# Mutating a minibinder against Endonuclease I

A loop phenylalanine, set among lysines, marked the binding site on Endonuclease I from Gammaproteobacteria, the target of a 67-residue minibinder. Nothing was assayed: every structure and every effect on binding was a model's prediction.

Target sequence: MKKILYASLLLLTLNGCSELEQVLTELEQAIPENSNSQSLTYHDIRPVFWGQVYSNGGNTLYCEQSFGKRHGRNINIEHVFPMSWVTKSLKCGTRNQCRNSSDRFNRIEADLHNLYPALAEINDLRGAMSFVIIKGEKRVRKGCDFEVDKRSYKAEPRPEVRGNIARAMLYMADNYKELKLFKSQRKLMEKWHREDPPDSEEKRRNRLIESIQGNRNPYIG

Starting binder: MTKEELQEFLSNFKDFEDVFQYVYIKGGIEEAYEMYLVLLELGEEEEIEDAIETFKEFAKDFGGKDF

Predicted structure:
């Protein structure tokens, strides 16, 4: 989206009505979208995620592994609402095709409210699994309260982050009209939101992300 | 696929919303349509009725398709 909308040399030769139209177009673009008029991609947002949202480190979502200012190569970024669900909803092809052809996909992919730090191994294992409570828990990794059922393609996160997960999922489904949750998934996310309400760290994260991208997750408050 | 394989597969899910979600997440609307056809061919009579109701609703909602 690097089109030169301003001041096409040809357009500067037009009469006053054309110049007013150009000014109104630029004002419209500047006012509604211009708190950061750039559409930041996920590639652009990754250094913001590490350098601002987790500038002092934190804990990984699924395994609660602590990390400092340097997160290490074994920790990456989880999209809680999976991007492969987004590519299907937008019908824009593969993730790479969507990045190259869909400004809407790029905005959704870059939304910080959906992004959490995760162990890369666990992020890969979760893939695009939906969330569930799994009977007869068997941890996938020693010291990590994370279970999967590969036959039903579902994952069970630890109780302490079910609220964080639920609020990200509900936010994504409410904030983007193209994104939907299946009825049972939405009911479970609403249940987890009630059972695991936001804590002070999630509220601090919410205010920080608002300062960066201009909107709050309303499920956090 | 055999009827027995279908029933083993279905036993992993609590209802046909769950089956639709699984196939849609794995392969999009095309995979959901393939499963719909399998259910029509090999499903028990009640499964066919449930599959028709569920898959048609969700194909429209999630894939913009009329099955």
């Amino acid at each position: 989206m690097k089109k030169i909308l301003y001041a096409s040399l040809l357009l500067l030769t037009l009469n006053g009505c054309s110049e007013l139209e150009q000014v109104l177009t630029e004002l419209e673009q500047a006012i509604p979208e211009n708190s950061n008029s750039q559409s930041l991609t996920y590639h652009d947002i990754r250094p913001v995620f590490w350098g601002q949202v987790y500038s002092n480190g934190g804990n990984t979502l699924y395994c609660e592994q602590s990390f400092g200012k340097r997160h290490g190569r074994n920790i990456n970024i989880e999209h809680v609402f999976p991007m492969s669900w987004v590519t299907k909803s937008l019908k824009c092809g593969t993730r790479n095709q969507c990045r190259n052809s869909s400004d809407r996909f790029n905005r959704i992919e870059a939304d910080l409210h959906n992004l959490y730090p995760a162990l890369a191994e666990i992020n890969d294992l979760r893939g695009a699994m939906s969330f569930v409570i799994i009977k007869g828990e068997k941890r996938v990794r020693k010291g990590c309260d994370f279970e999967v059922d590969k036959r039903s393609y579902k994952a069970e996160p630890r109780p302490e982050v079910r609220g964080n997960i639920a609020r990200a999922m509900l936010y994504m489904a409410d904030n983007y009209k193209e994104l939907k949750l299946f009825k049972s998934q939405r009911k479970l996310m609403e249940k987890w939101h009630r059972e695991d309400p936001p804590d002070s760290e999630e509220k601090r994260r919410n205010r920080l992300i608002e300062s960066i991208q201009g909107n709050r997750n309303p499920y956090i408050g | 696929m055999t009827k027995e394989e279908l029933q083993e597969f279905l036993s992993n899910f609590k209802d046909f919303e769950d089956v639709f979600q699984y196939v849609y997440i794995k392969g999009g609307i095309e995979e959901a349509y393939e499963m719909y056809l399998v259910l029509l061919e090999l499903g028990e009579e009640e499964e066919i009725e449930d599959a028709i109701e569920t898959f048609k609703e969700f194909a429209k909602d999630f894939g913009g398709k009329d099955f």

Initially, the target's Phe182 met binder Glu17, Phe20 and Gln21 from helix 2, and Phe58 and Phe62 from helix 4. Binder Tyr22, Ile25 and Lys26 lay against target Tyr153.

## Step 1: Gln21Thr + Phe62Val

Much weaker binding was computed for Gln21Thr + Phe62Val, so the starting design stayed. Gln21 had hydrogen-bonded to target Ser130 and touched Phe182, while Phe62 had covered target Lys180, Leu181 and Phe182. The variant could not be placed reliably, perhaps because the shorter, branched side chains fell short of those partners.

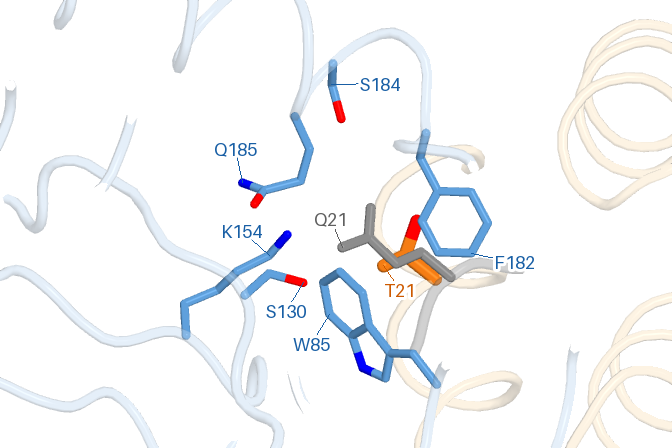
Gln21Thr, with the old side chain gray, the new one orange, and target residues including Ser130 and Phe182 blue. In every panel, a dashed line is a polar contact in that particular model; the text counts only contacts that most of the models share.

## Step 2: Glu8Trp + Asn12Met + Asp61Glu

The Glu8Trp + Asn12Met + Asp61Glu mutant had greatly diminished predicted binding and was discarded. In helix 1, Glu8 had formed a salt bridge with target Arg151, which Asn12 also touched. In helix 4, the Asp61 backbone had hydrogen-bonded to target Lys180. Losing the charge pair may have hurt, but no dependable complex emerged to show it.

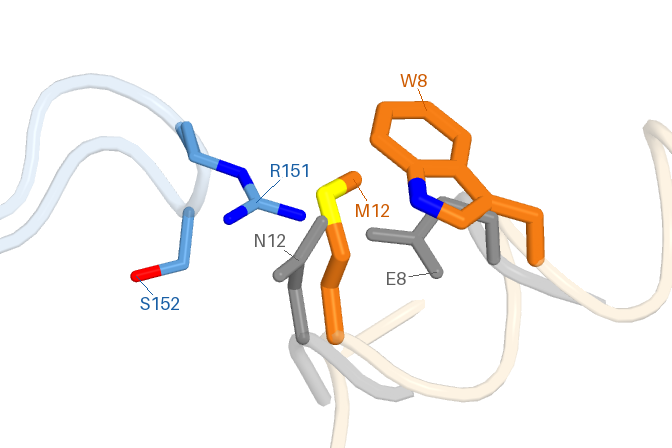
Glu8Trp + Asn12Met beside target Arg151 and Ser152.

## Step 3: Lys14Glu + Gln21Glu

When Lys14Glu + Gln21Glu was introduced, modelled binding held about steady, and the pair was not kept. Loop residue 14 lost a marginal contact with target Ser184. Glu21, shaped much like glutamine, retained the contacts with target Ser130 and Phe182 and added a salt bridge to Lys154, without net benefit.

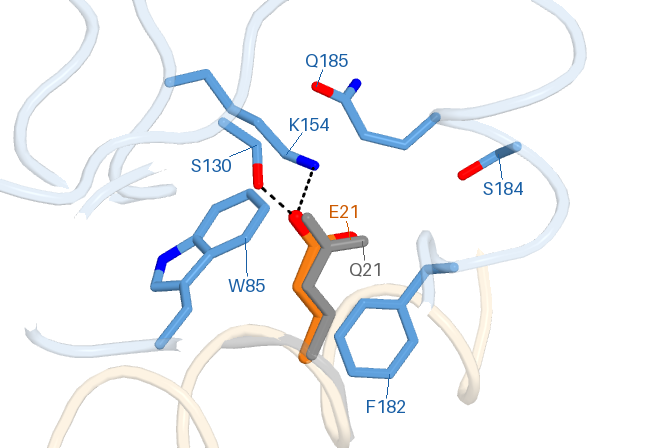
Gln21Glu among target Ser130, Lys154 and Phe182.

## Step 4: Glu17Leu + Ile25Tyr

Computation gave far weaker binding for Glu17Leu + Ile25Tyr, which was rejected. Glu17 had hydrogen-bonded to target Lys183 and Ser184, and Ile25 had nestled against target Trp85, Ala128 and Tyr153. The new arrangement was uncertain. A leucine side chain cannot form hydrogen bonds, and tyrosine may have been too bulky, so either helix 2 mutation could have been responsible.

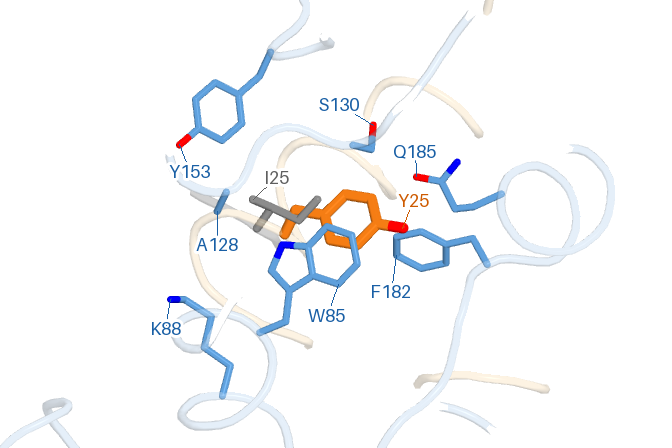
Ile25Tyr near target Trp85, Ala128 and Tyr153.

## Step 5: Gly43Ala + Glu45Pro

The Gly43Ala + Glu45Pro mutant showed enhanced predicted binding and became the best design so far. Neither loop position 43 nor helix 4 position 45 touched the target consistently, before or after, so contacts did not explain the gain. Both replacements restrict backbone freedom and may have steadied the turn into the helix.

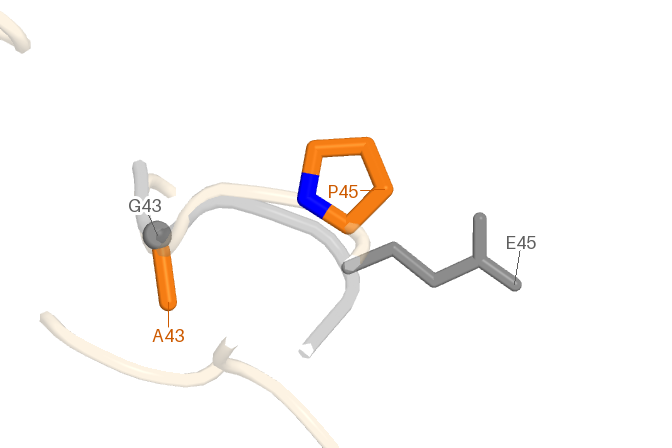
Gly43Ala + Glu45Pro, with no target residue close enough to draw.

## Step 6: Phe13Leu + Asp18Ser + Glu57Arg

When Phe13Leu + Asp18Ser + Glu57Arg entered the best design so far, predicted binding declined, and the set was dropped. Loop residue 13 still met target Ser152, but Asp18 (helix 2) and Glu57 (helix 4) gave up salt bridges to target Lys154 and Lys183, respectively. Binder Glu17 and Phe20 also lost contacts. Removing acids probably suited this lysine-rich surface poorly.

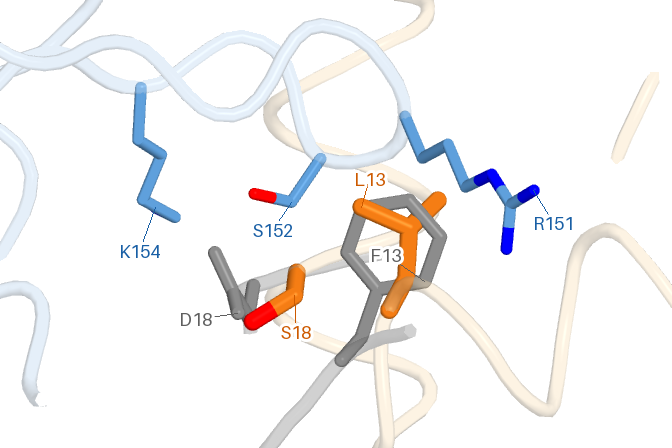
Phe13Leu + Asp18Ser beside target Arg151, Ser152 and Lys154.

## Step 7: Val38Ile + Glu47Gln + Lys65Glu

Tighter binding was computed for Val38Ile + Glu47Gln + Lys65Glu, and all were carried forward. Positions 38 (helix 3) and 47 (helix 4) remained without lasting target contacts, while loop residue 65 now grazed target Lys91. Reversing its charge may have relieved repulsion, although its contribution was not isolated.

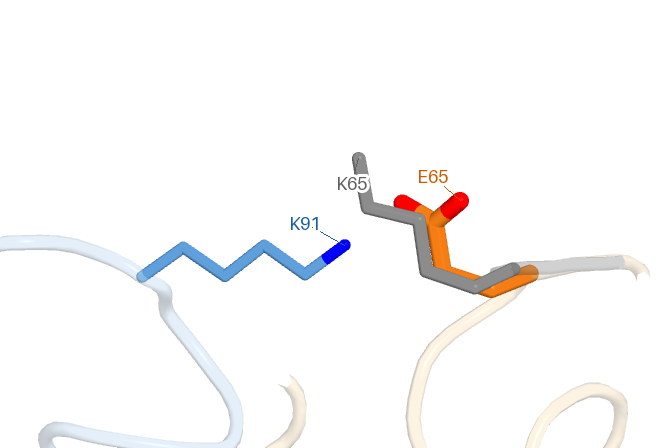
Lys65Glu near target Lys91.

## Step 8: Lys26Arg + Glu57His + Phe62Tyr

In the Lys26Arg + Glu57His + Phe62Tyr mutant, modelled binding was diminished, so it was set aside. Arg26 still rested on target Tyr153, and Tyr62 kept its packing while adding hydrogen bonds to the target backbone at Leu181 and Phe182. However, His57 lacked the salt bridge to target Lys183, and binder Asn12, Glu17 and Phe58 shed contacts. These losses may have outweighed the new bonds.

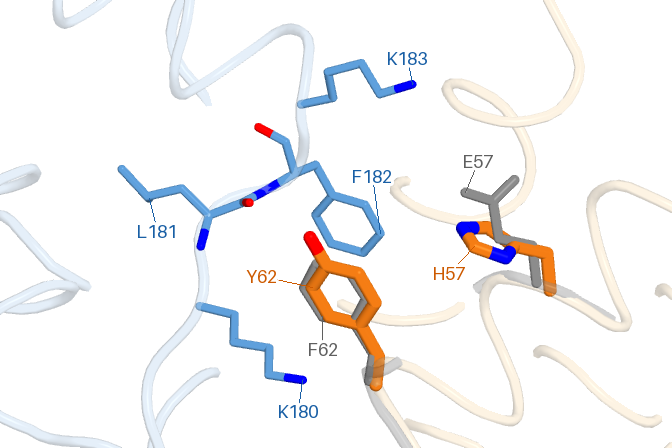
Glu57His + Phe62Tyr along target Lys180, Leu181, Phe182 and Lys183.

## Step 9: Leu39Ile

When Leu39Ile was introduced, predicted binding improved, and the mutation was kept. This helix 3 position made no persistent target contact in either form. Elsewhere, binder Ile25 reached target Phe182 as binder Glu17 and Phe20 left it, and Glu17 lost a hydrogen bond to target Ser184. The benefit was presumably indirect, through repacking of the binder's helices.

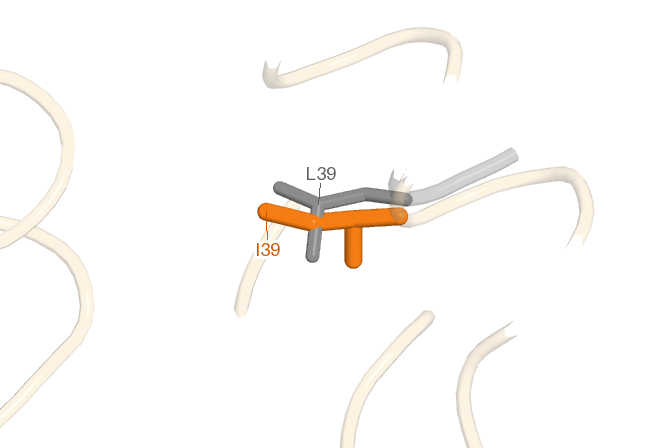
Leu39Ile, with no target residue within drawing range.

## Step 10: Asn12Met + Tyr24Phe + Phe58Gln

Essentially unaltered binding was computed for Asn12Met + Tyr24Phe + Phe58Gln, which was not adopted. Met12 maintained contact with target Arg151, as did Phe24, in helix 2, with target Lys88 and Phe182. Gln58 only brushed Phe182, where the ring had packed, while binder Glu17 regained its bond to target Ser184. Gains and losses may have cancelled.

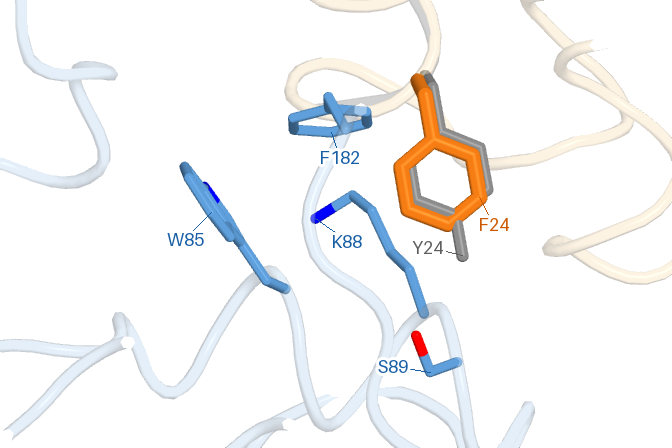
Tyr24Phe near target Lys88, Ser89 and Phe182.

## Step 11: Asp18Thr + Tyr22Arg + Tyr24Ile

The Asp18Thr + Tyr22Arg + Tyr24Ile mutant had sharply diminished predicted binding and was rejected. These helix 2 positions had supplied the salt bridge to target Lys154 and aromatic packing against Tyr153, Lys88 and Phe182. No trustworthy placement was found; removing rings while adding positive charge near a basic surface was a plausible cause.

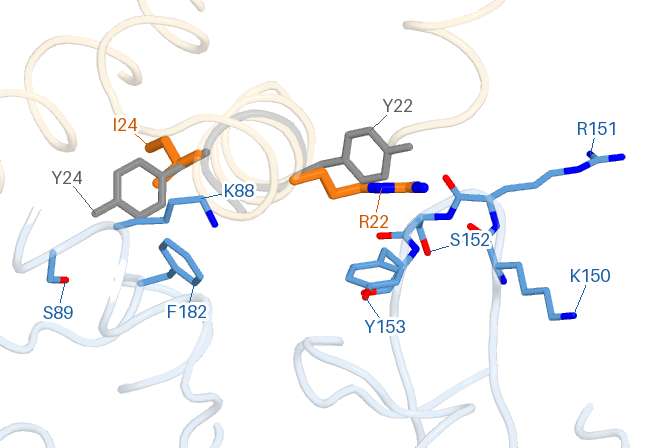
Tyr22Arg + Tyr24Ile, overlaid on the earlier design's pose, near target Lys88, Tyr153 and Phe182.

## Step 12: Asp18Tyr + Gln21Thr + Asp66Trp

When Asp18Tyr + Gln21Thr + Asp66Trp was introduced, expected binding declined steeply, and the best design so far stood. Asp18 and loop residue Asp66 had paired with target Lys154 and Lys91, and Gln21 had lain against target Phe182. Bulky aromatics could not replace those salt bridges, which may partly explain why no well-defined complex emerged.

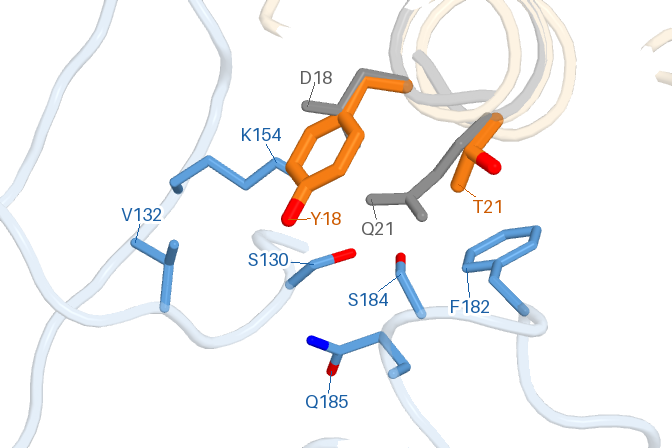
Asp18Tyr + Gln21Thr, overlaid on the earlier design's pose, near target Ser130, Lys154 and Phe182.

## Step 13: Phe58Val + Asp61Thr + Asp66Pro

Weaker binding was computed for Phe58Val + Asp61Thr + Asp66Pro, and it was dropped. Val58 still reached target Phe182, and position 61 remained in slight contact with target Lys180, but Pro66 forfeited the salt bridge to target Lys91. Binder Ile25 also left Phe182. New contacts from binder Glu17 and Tyr24 apparently did not compensate.

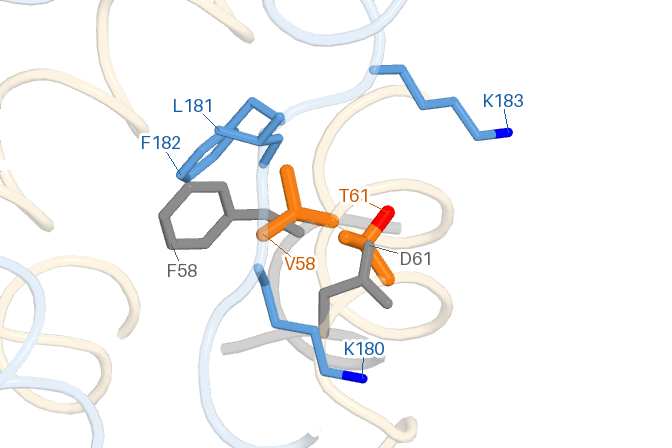
Phe58Val + Asp61Thr beside target Lys180, Leu181 and Phe182.

## Step 14: Asp18Leu + Gln21Lys + Tyr22Phe

In the Asp18Leu + Gln21Lys + Tyr22Phe mutant, predicted binding was severely diminished, and nothing was kept. The original residues had engaged target Lys154, Phe182 and Tyr153, respectively; their replacements could not be located with confidence. Losing an acid and gaining a lysine may have made helix 2 repel target Lys154.

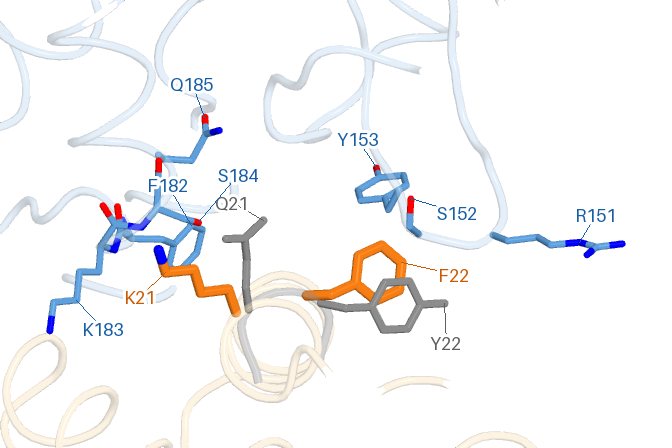
Gln21Lys + Tyr22Phe, overlaid on the earlier design's pose, near target Tyr153 and Phe182.

## Step 15: Glu17Thr + Gln21Trp + Gly28Tyr

When Glu17Thr + Gln21Trp + Gly28Tyr was introduced, modelled binding fell sharply, and the variant was discarded. Glu17 had hydrogen-bonded to the target backbone at Lys183 and Ser184, Gln21 had met target Phe182, and loop residue Gly28 had skimmed target Lys88. Without a reliable complex, threonine's short reach and crowding by the new rings remained only possible explanations.

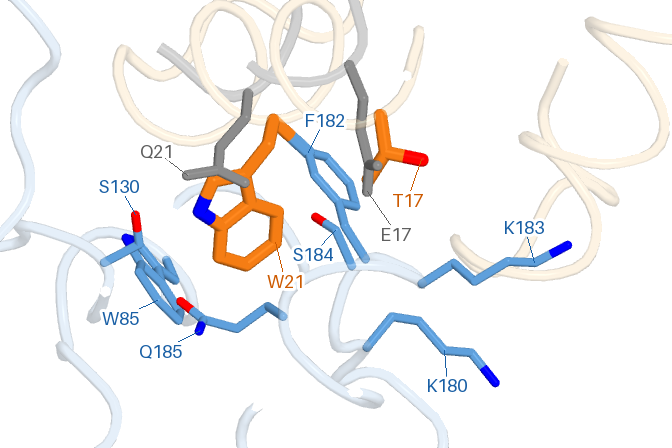
Glu17Thr + Gln21Trp near target Phe182, Lys183 and Ser184.

## Step 16: Asn12Tyr + Val23Ala + Glu34Gln

Computation gave tighter binding for Asn12Tyr + Val23Ala + Glu34Gln, which became the best design so far. Tyr12, like asparagine before it, lay against target Arg151, while positions 23 (helix 2) and 34 (helix 3) stayed out of regular contact. An aromatic ring offers arginine a broad face, which may have helped, but the other mutations could also have contributed.

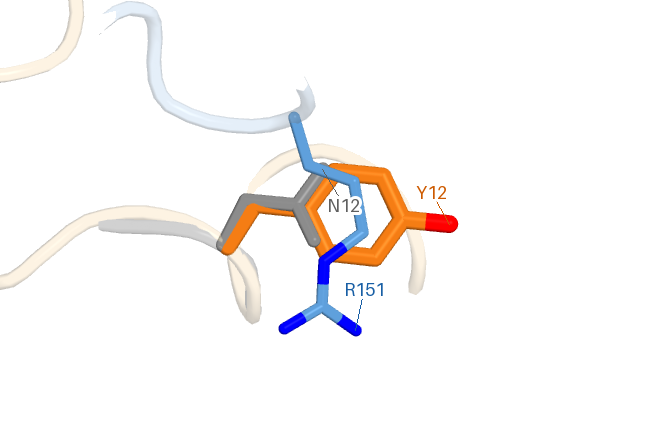
Asn12Tyr beside target Arg151, with the old binder superimposed on the new pose.

## Step 17: Phe62Val

The Phe62Val mutant had greatly diminished predicted binding and was rejected. Phe62 had spanned target Lys180 and Phe182, whereas valine reached only Phe182, suggesting that covering this loop required a large side chain. This mutation alone might therefore have accounted for step 1, although the surrounding design had since changed.

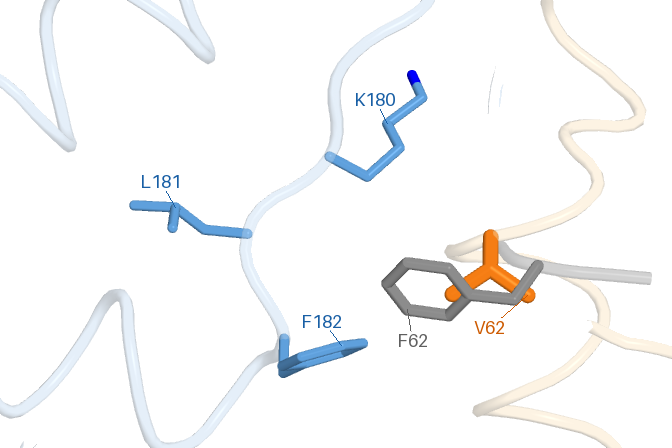
Phe62Val beside target Lys180, Leu181 and Phe182.

## Step 18: Lys26Gln

When Lys26Gln was introduced, predicted binding held roughly steady, and lysine was retained. Lys26, in helix 2, had leaned on target Tyr153, whereas glutamine made only glancing contact with Tyr153 and Lys88. That packing seemed to contribute little.

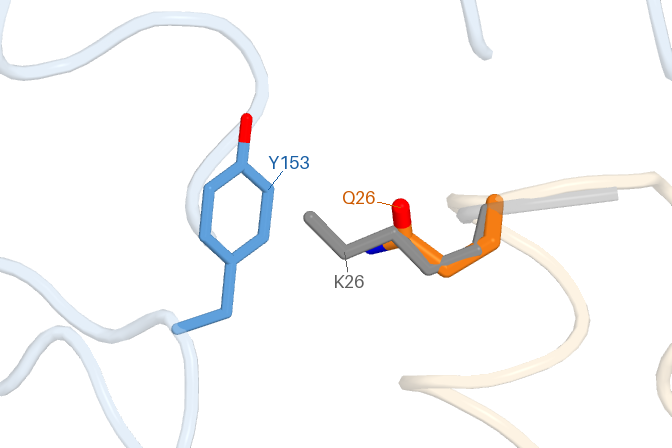
Lys26Gln next to target Tyr153.

## The final design

The best design overall came from step 16 and was predicted to bind far better than the start, with a confidently modelled interface. It carried Asn12Tyr + Val23Ala + Glu34Gln + Val38Ile + Leu39Ile + Gly43Ala + Glu45Pro + Glu47Gln + Lys65Glu.

Final binder: MTKEELQEFLSYFKDFEDVFQYAYIKGGIEEAYQMYLIILELAEPEQIEDAIETFKEFAKDFGGEDF

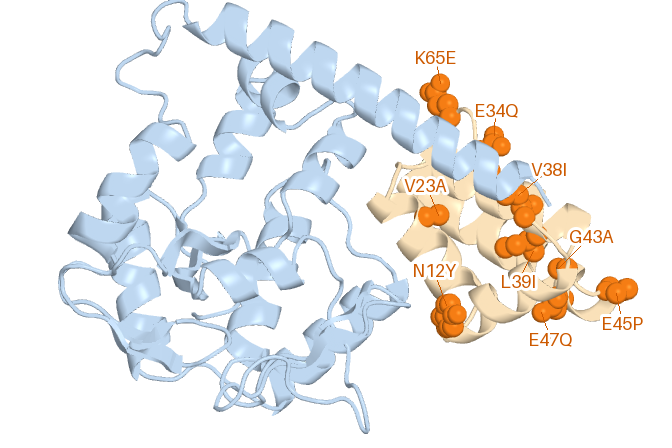
The final complex, with the target pale blue, the binder pale orange, and side chains differing from the start as orange spheres.

## What the target wanted from a binder

The predictions favored hydrophobic cover for target Phe182 and Tyr153, supplied by binder Tyr22, Tyr24, Ile25, Phe58 and Phe62. The evidence was clearest for a large aromatic at position 62; position 26 was more tolerant.

Around that patch, they favored binder Glu17 against the target backbone at Lys183 and Ser184, Asp18 opposite target Lys154, and acids near target Lys180 and Lys91. Binder position 21 accepted glutamine or glutamate, and Tyr12 appeared to suit target Arg151. These preferences rested on contacts and grouped mutations, so they were less certain.

The predictions argued against shrinking Phe62, removing interface acids, or adding positive charge or much bulk to the middle of helix 2. Every predicted gain left the central contact residues in place and altered the rim of the interface or the scaffold behind it.